# Designing a minibinder against a DUF5615 domain-containing protein

The target, a DUF5615 domain-containing protein from Acidobacteriota: MKFLADEDLRRAIFDGVRRKLPNLDFIRVQDVGFRSFRDEIILQHAATAGRIVLSQDVSTMKVHAERRILTGKPMPGIVLIPDHLPVGRAIDDIVLIATVSREDEWVGRIQFLPL

The starting binder, 64 residues long: QTFKEQAREIEKELPKEERIYFLKFVRKFLDFIKKNNIKPKPSEGFKMFMKLQFRLYLKKIKKA

Predicted complex (target, then binder):
């Protein structure tokens, strides 16, 4: 399972998942030179790289993802994390996705947390 | 073998349309055992128990 966090994912969530799964392929847009890239570009890169996108920009990212589906463009798996969801719950749900599910079931899926 | 590894084995046996519901079921199950301070040990019996409980879970939400 490969993940790409957009710029607005809280550091505490990223760090908590990395702490529980230190070998997880989990990168942030700011760490790979994608800082300040538009959501459309982030989704295209994630789809090409086979990465599940993690985002706390729920409304904006959802709109871009839906537009990609409607226009027939490749769409990665997307996990949307509401700002009000406790950090610990978000960490636990991401860890569950990473450890129990398979990458191919996420392609084109938009999933809100909590599970 | 951990519980999550066992759940992963079950998950790959499921039709794709059921897999998201299995994740939701596993999340609820983990919440339950945490609240009740239960530490399940993976076994073949436990795996069969989980499969049965998942089928009951599906019946419950499908009947809605």
């Amino acid at each position: 399972m490969k993940f790409l966090a957009d710029e607005d994912l809280r550091r505490a969530i990223f760090d908590g998942v990395r702490r529980k799964l230190p070998n997880l392929d989990f990168i942030r847009v700011q760490d790979v030179g994608f800082r300040s890239f538009r959501d459309e570009i982030i989704l295209q890169h994630a789809a090409t790289a086979g990465r599940i996108v993690l985002s706390q920009d729920v409304s904006t990212m959802k709109v871009h993802a839906e537009r990609r589906i409607l226009t027939g463009k490749p769409m990665p798996g997307i996990v949307l994390i509401p700002d009000h969801l406790p950090v610990g719950r978000a960490i636990d749900d991401i860890v569950l996705i990473a450890t129990v599910s398979r990458e191919d079931e996420w392609v084109g899926r938009i999933q809100f947390l909590p599970l | 073998q951990t519980f999550k590894e066992q759940a992963r084995e079950i998950e790959k046996e499921l039709p794709k349309e059921e897999r998201i519901y299995f994740l939701k079921f596993v999340r609820k199950f983990l919440d339950f055992i945490k609240k009740n301070n239960i530490k399940p040990k993976p076994s073949e019996g436990f795996k069969m128990f989980m499969k049965l409980q998942f089928r009951l879970y599906l019946k419950k939400i499908k009947k809605a």

The site ran along a target helix bearing R89, D93, L96, T99 and V100, through a loop at S101 and R102, and on to D104, E105 and W106. Target R109, Q111 and L115 lay alongside. The binder covered this mixed hydrophobic and charged surface with two helices: positions 4 to 12 belonged to helix 1, and the contacts from position 16 onward to helix 2. All structures and outcomes here were predictions, with no binding measurements behind them.

Each mutant was built from the best design so far, the incumbent, and compared with it.

## Helix 1 and the charged edges

The first swap was K4→Y. Binder K4 rested against target T99 and V100. The change was predicted to be harmless but brought no gain, so the starting design stayed. Tyrosine lay against target L96 and T99, while binder K16 lost its salt bridge to target D104. The new packing may simply have offset what was given up.

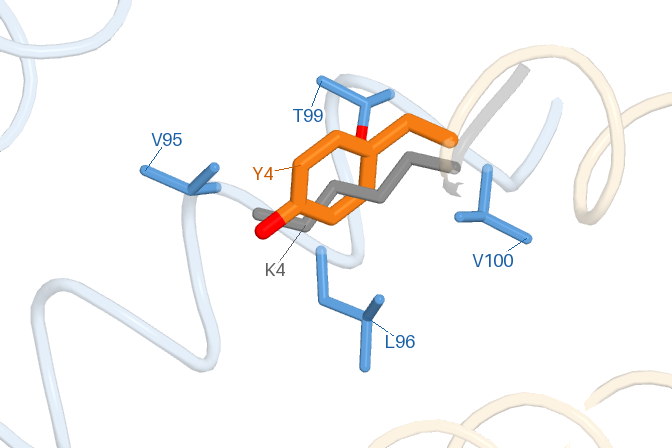
K4→Y beside target V95, L96, T99 and V100, with the old side chain gray, the new one orange and target residues blue. In every panel, a dashed line is a polar contact in that particular model; the text follows the consensus of the predictions, so the two can differ.

R8→F/D31→K altered both helices. Binder R8 touched target V100 and hydrogen-bonded to the backbone of S101, close to the like charge of R102. Binder D31 formed a salt bridge with target R89. The predicted effect was strongly negative, and the mutant could not be placed reliably on the target. Phenylalanine cannot donate the side-chain hydrogen bond, and lysine would face a positive arginine, so either swap could have been responsible.

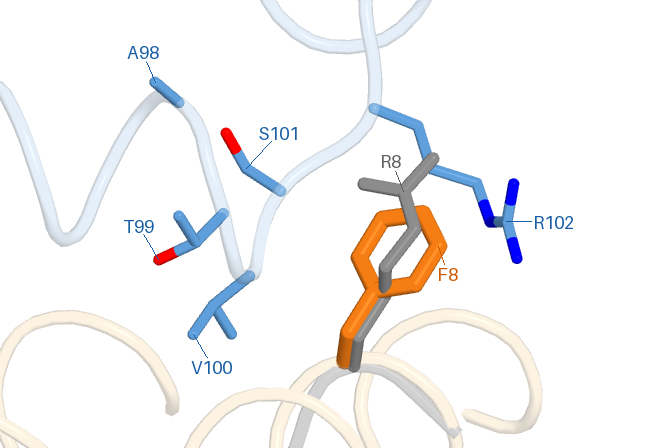
R8→F laid onto the earlier design's pose, with target A98, T99, V100, S101 and R102.

K12→D reversed the charge of a binder lysine that lay against target R102. This was predicted to be helpful, and the mutant became the incumbent. D12 formed a salt bridge with R102, although binder R8 lost its hydrogen bond to target S101. Turning a repulsion into an attraction probably outweighed that loss.

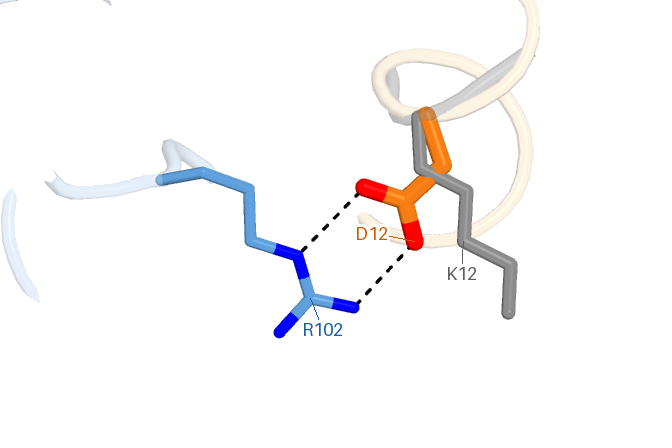
K12→D next to target R102.

## Helix 2 opposite target R89

R27→S shortened a binder arginine that leaned on target L96 and on the similarly charged R89. The swap was expected to reduce affinity greatly, and it was not kept. No dependable pose emerged. In this background, the packing of the long side chain may have been worth more than relief from the repulsion.

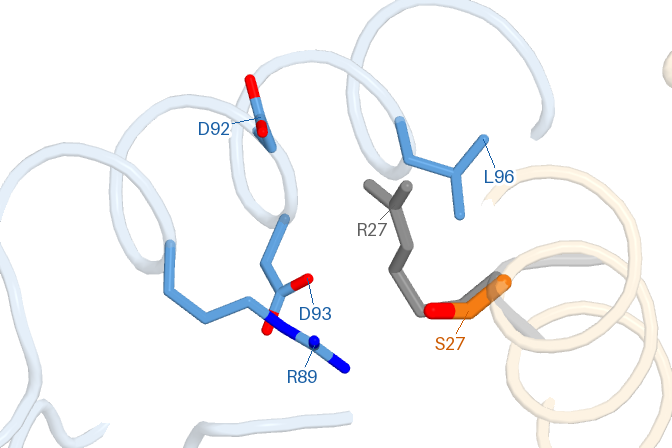
R27→S laid onto the earlier design's pose, with target R89, D92, D93 and L96.

K24→M/R27→N replaced the same arginine together with binder K24, which touched target L115. This mutant was far inferior by the score, and its position on the target was uncertain. Lost arginine packing was again a plausible cause, but the methionine's effect could not be separated from it.

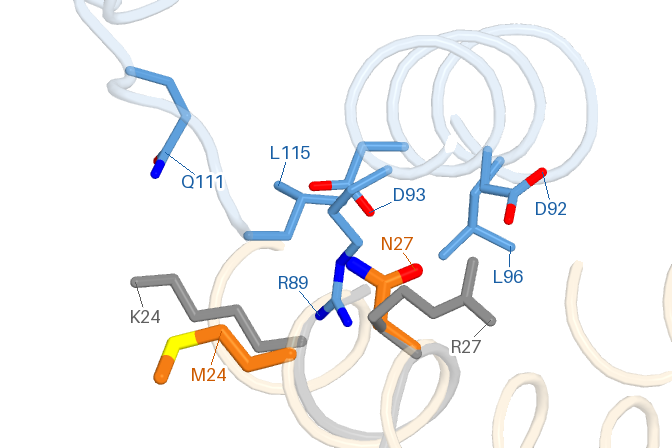
K24→M/R27→N overlaid on the earlier pose, with target R89, D92, D93, L96, Q111 and L115.

## The target loop and its acidic neighbors

E11→F put an aromatic ring where a binder glutamate had touched target V100 and S101, near the negative charge of E105. The predicted effect was positive, and F11 joined D12 in the incumbent. The ring spread across target V100, S101, R102 and E105, and binder R8 gained hydrogen bonds to the target backbone at A98 and S101. Binder I20 and R27 lost their packing on target Q111 and R89, respectively. The benefit probably came from removing a repulsion while covering more of the loop.

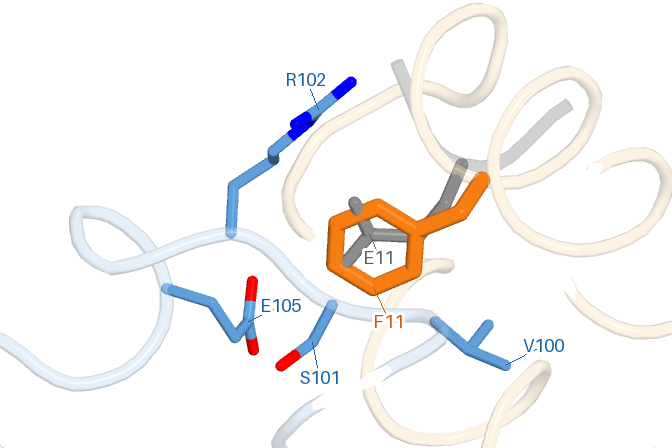
E11→F among target V100, S101, R102 and E105.

K16→Q/R19→M removed two positive charges from the start of helix 2. Binder K16 formed a salt bridge with target D104, whereas R19 only grazed D104 and E105. The pair was predicted to be very harmful. Q16 merely brushed target E105 and R109, M19 rested on E105, and binder K4 came away from target T99 and V100. The acidic patch seemed to need positive partners, though this mutant could not show which mattered more.

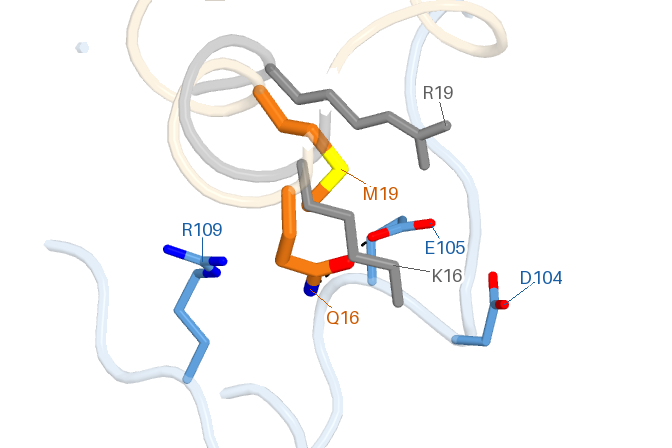
K16→Q/R19→M near target D104, E105 and R109.

D12→W exchanged the binder aspartate paired with target R102 for a bulky ring. A large drop in affinity was expected. Tryptophan still touched R102, but the salt bridge was gone, and binder R8 lost contact with target A98 and T99. Since lysine and tryptophan both packed there and both fared worse than aspartate, complementary charge appeared to matter more than contact alone.

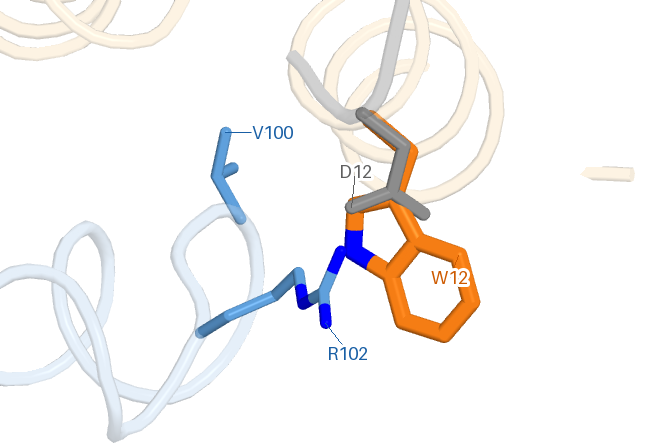
D12→W with target V100 and R102.

## Along the binding face of helix 2

R27→P changed a binder arginine whose only interaction in this incumbent was its proximity to the like charge of target R89. The predicted effect was strongly negative. The binder adopted a different pose, in which proline made no lasting contact. Proline lacks the backbone hydrogen that a helix uses for bonding, so it may have distorted helix 2.

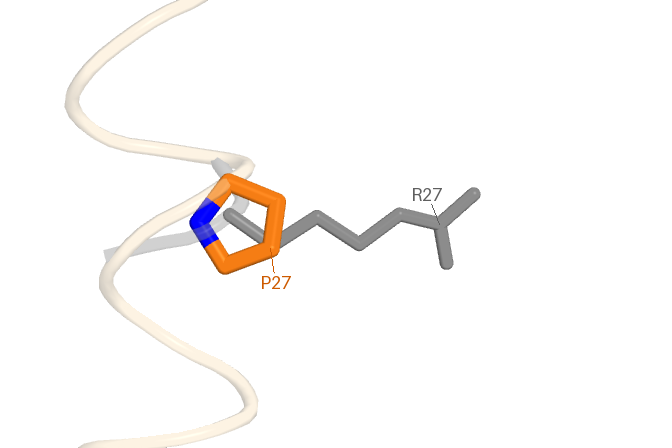
R27→P with the old binder laid onto the new pose and no target residue close enough to draw.

R19→A trimmed the binder arginine that lightly touched target D104 and E105. The mutant was far inferior by the score and had no trustworthy pose. Those faint contacts did not explain so large an effect. Arginine may have supplied longer-range attraction to the acidic patch, or supported the binder's own fold.

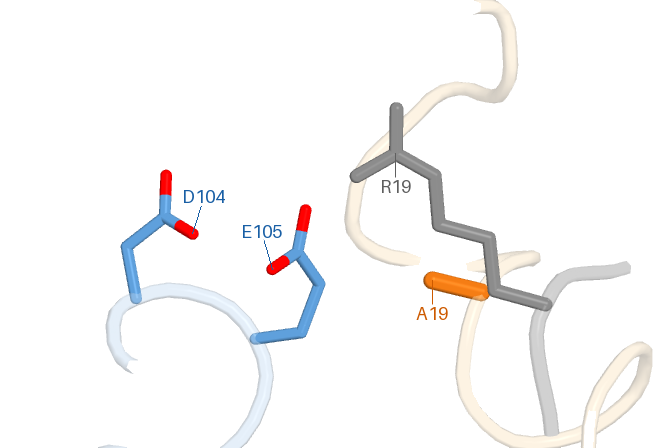
R19→A near target D104 and E105.

F11→L/L23→M exchanged two hydrophobic binder residues for others. F11 covered target V100, S101, R102 and E105, and L23 sat against V100, S101 and W106. Together the swaps were expected to reduce affinity sharply. L11 kept only S101 and E105, while M23 left W106 and reached L96 and I97. Poorer coverage of the loop or shifted central packing could each have contributed.

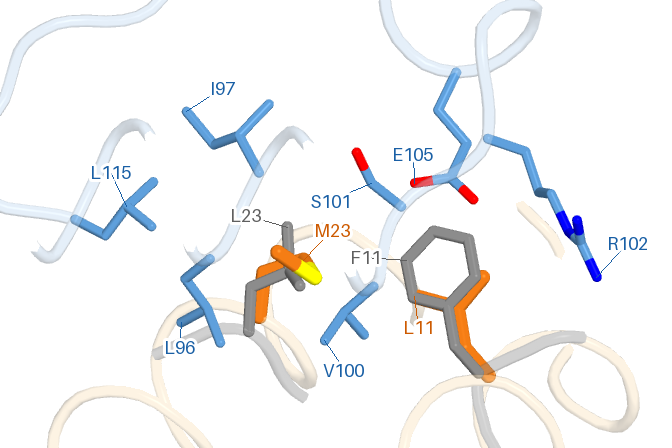
F11→L/L23→M with target L96, I97, V100, S101, R102, E105 and L115.

V26→F enlarged a binder valine that touched target L96. It was predicted to be harmful, and valine stayed. The ring reached both L96 and V100, but binder K4 lost target T99 and V100, and binder R8 lost its hydrogen bond to target A98. The extra bulk may have won its contact by displacing helix 1.

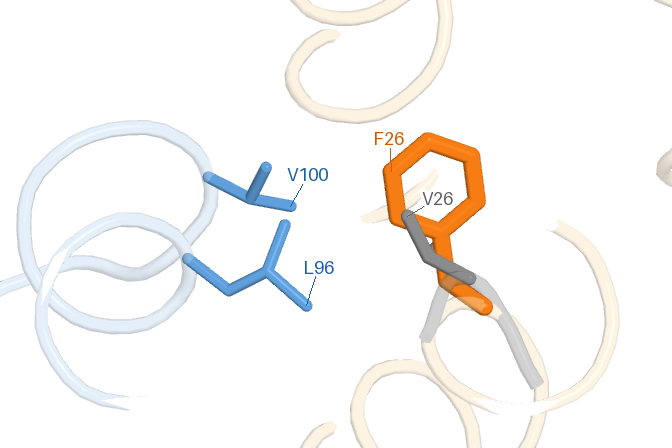
V26→F against target L96 and V100.

I20→M/R27→S combined a swap at binder I20, which rested on target W106, with another shortening of the arginine near target R89. The pair was expected to enhance affinity, and both swaps entered the incumbent. M20 stretched across target E105, W106 and R109. S27 hydrogen-bonded to target R89 and D93 and touched L115, while binder K4 and L23 gained packing on target L96.

R27→S alone had fared very poorly, but that earlier mutant had neither F11 nor M20. Their broader packing may have held the binder where a small polar residue could form hydrogen bonds. Neither new swap could be credited separately, and the contrast suggested that a swap's value depended on the surrounding sequence.

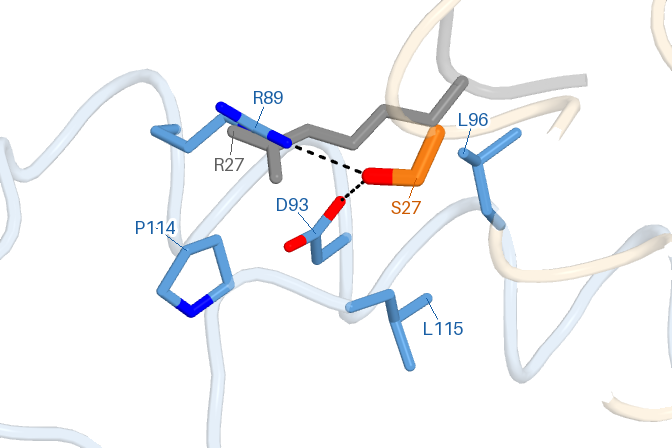
R27→S with target R89, D93, L96, P114 and L115.

## The hydrophobic center and its flanks

L23→Y/D31→T changed one central and one peripheral binder residue. L23 now nestled among target L96, V100, S101, W106 and L115, and D31 paired with target R89. The predicted effect was severely negative, with no reliable placement of the binder. Tyrosine may have been too large or polar for the center, and threonine could not preserve the salt bridge.

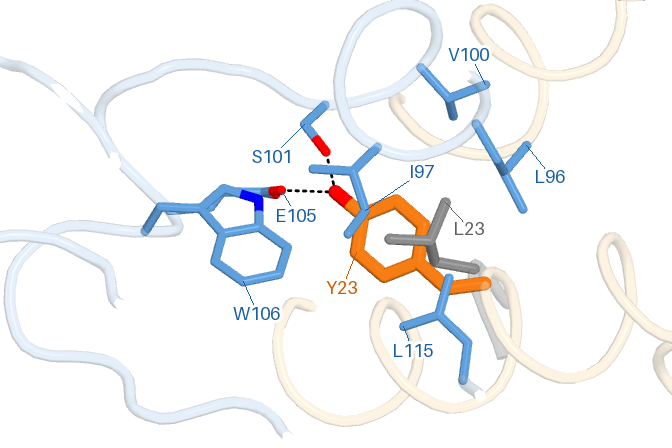
L23→Y among target L96, I97, V100, S101, E105, W106 and L115.

K4→Y was tried again, now that binder K4 lay against target V95, L96 and T99. The mutant was about level with the incumbent by the score, and lysine was retained. Tyrosine touched the same residues. Both tests suggested that either a lysine's carbon chain or an aromatic ring could supply this packing.

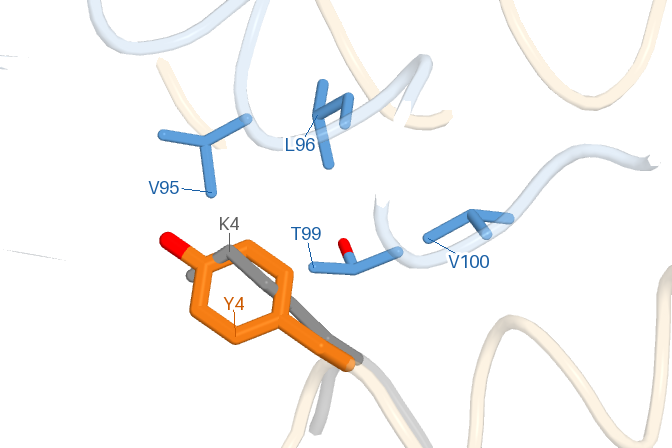
K4→Y beside target V95, L96, T99 and V100.

R8→K kept the positive charge but changed the group carrying it. Binder R8 hydrogen-bonded to the target backbone at T99 and S101 and lay against T99, V100 and R102. The swap was predicted to be harmful. Lysine kept the V100 contact and stayed near the positive R102, but made neither hydrogen bond. Arginine's broad guanidinium group, with its several donors, was probably what suited this position.

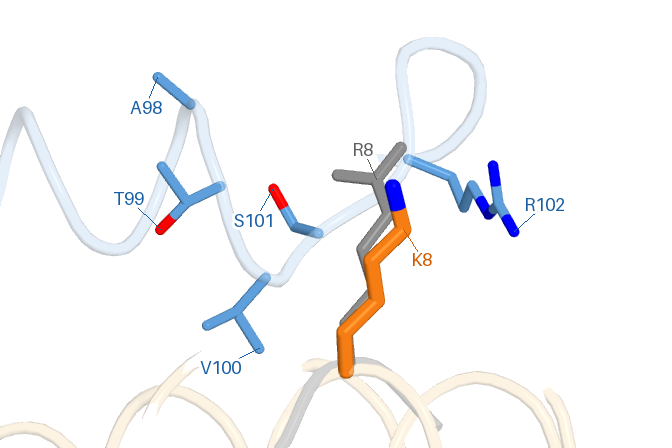
R8→K with target A98, T99, V100, S101 and R102.

K16→D reversed the charge of the binder lysine paired with target D104. Affinity was expected to fall steeply. The binder moved to another pose, where D16 had no consistent partner. Repulsion from target D104 and E105 was a likely cause, consistent with the poor result when glutamine occupied this position in a double mutant.

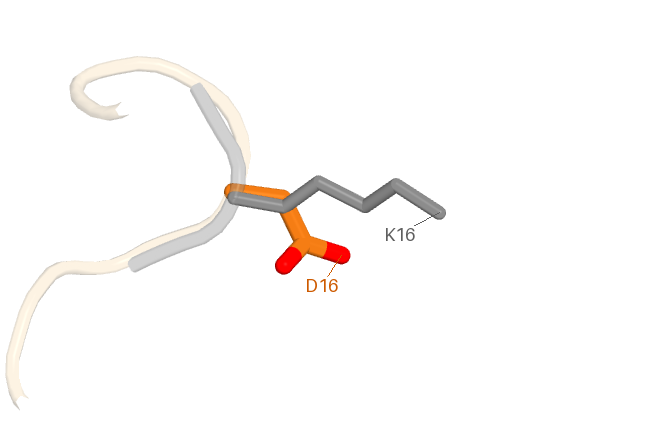
K16→D with the old binder laid onto the new pose and no target residue near enough to draw.

L23→G/S27→E removed the binder's central leucine side chain and replaced the serine that hydrogen-bonded to target R89 and D93. The mutant was far inferior by the score, and no convincing complex was found. Glycine would leave a hydrophobic gap and could weaken the helix, while glutamate would bring negative charge near D93. Their separate effects remained unknown.

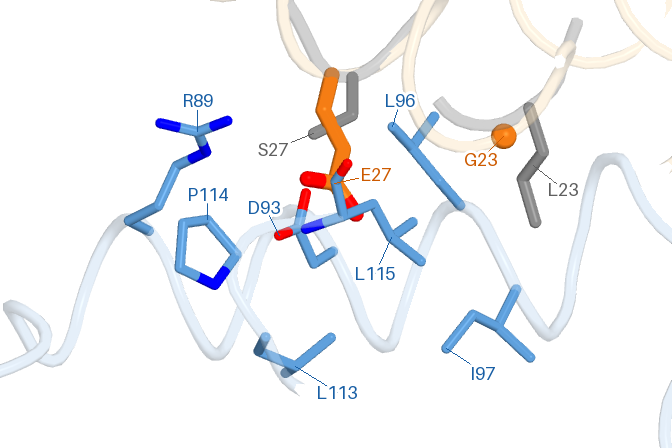
L23→G/S27→E laid onto the earlier design's pose, with target R89, D93, L96, I97, L113, P114 and L115.

## The whole interface

The best design overall: QTFKEQAREIFDELPKEERMYFLKFVSKFLDFIKKNNIKPKPSEGFKMFMKLQFRLYLKKIKKA

It carried E11→F/K12→D/I20→M/R27→S. By the score it was far superior to the starting design, and its interface was predicted with confidence.

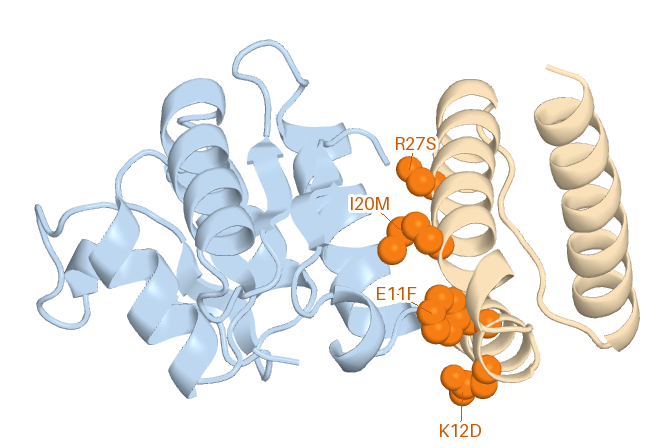
The final complex, with the target pale blue, the binder pale orange and side chains that differ from the start as orange spheres.

The predictions favored a closely fitted hydrophobic center: an aromatic ring at binder position 11 over the target loop, leucine at 23 among target L96, V100 and W106, and a compact valine at 26. Methionine at 20 and serine at 27 were favored as a pair, with F11 already present. The first reached toward target R109, and the second bonded to target R89 and D93.

Around that center, they favored specific polar partners. These were arginine at binder position 8 for the target backbone, aspartate at 12 for target R102, and positive residues at 16 and 19 near target D104 and E105. Binder D31 and K34 formed salt bridges with target R89 and D92, although D31, like L23, was changed only in double mutants, and K34 was never varied. Position 4 accepted lysine or tyrosine.

The predictions argued against removing or reversing the complementary charges, substituting lysine for arginine at 8, adding a bulky ring at 26, or placing proline at 27. They also counseled against disturbing L23, and against shortening residue 27 without supporting packing elsewhere.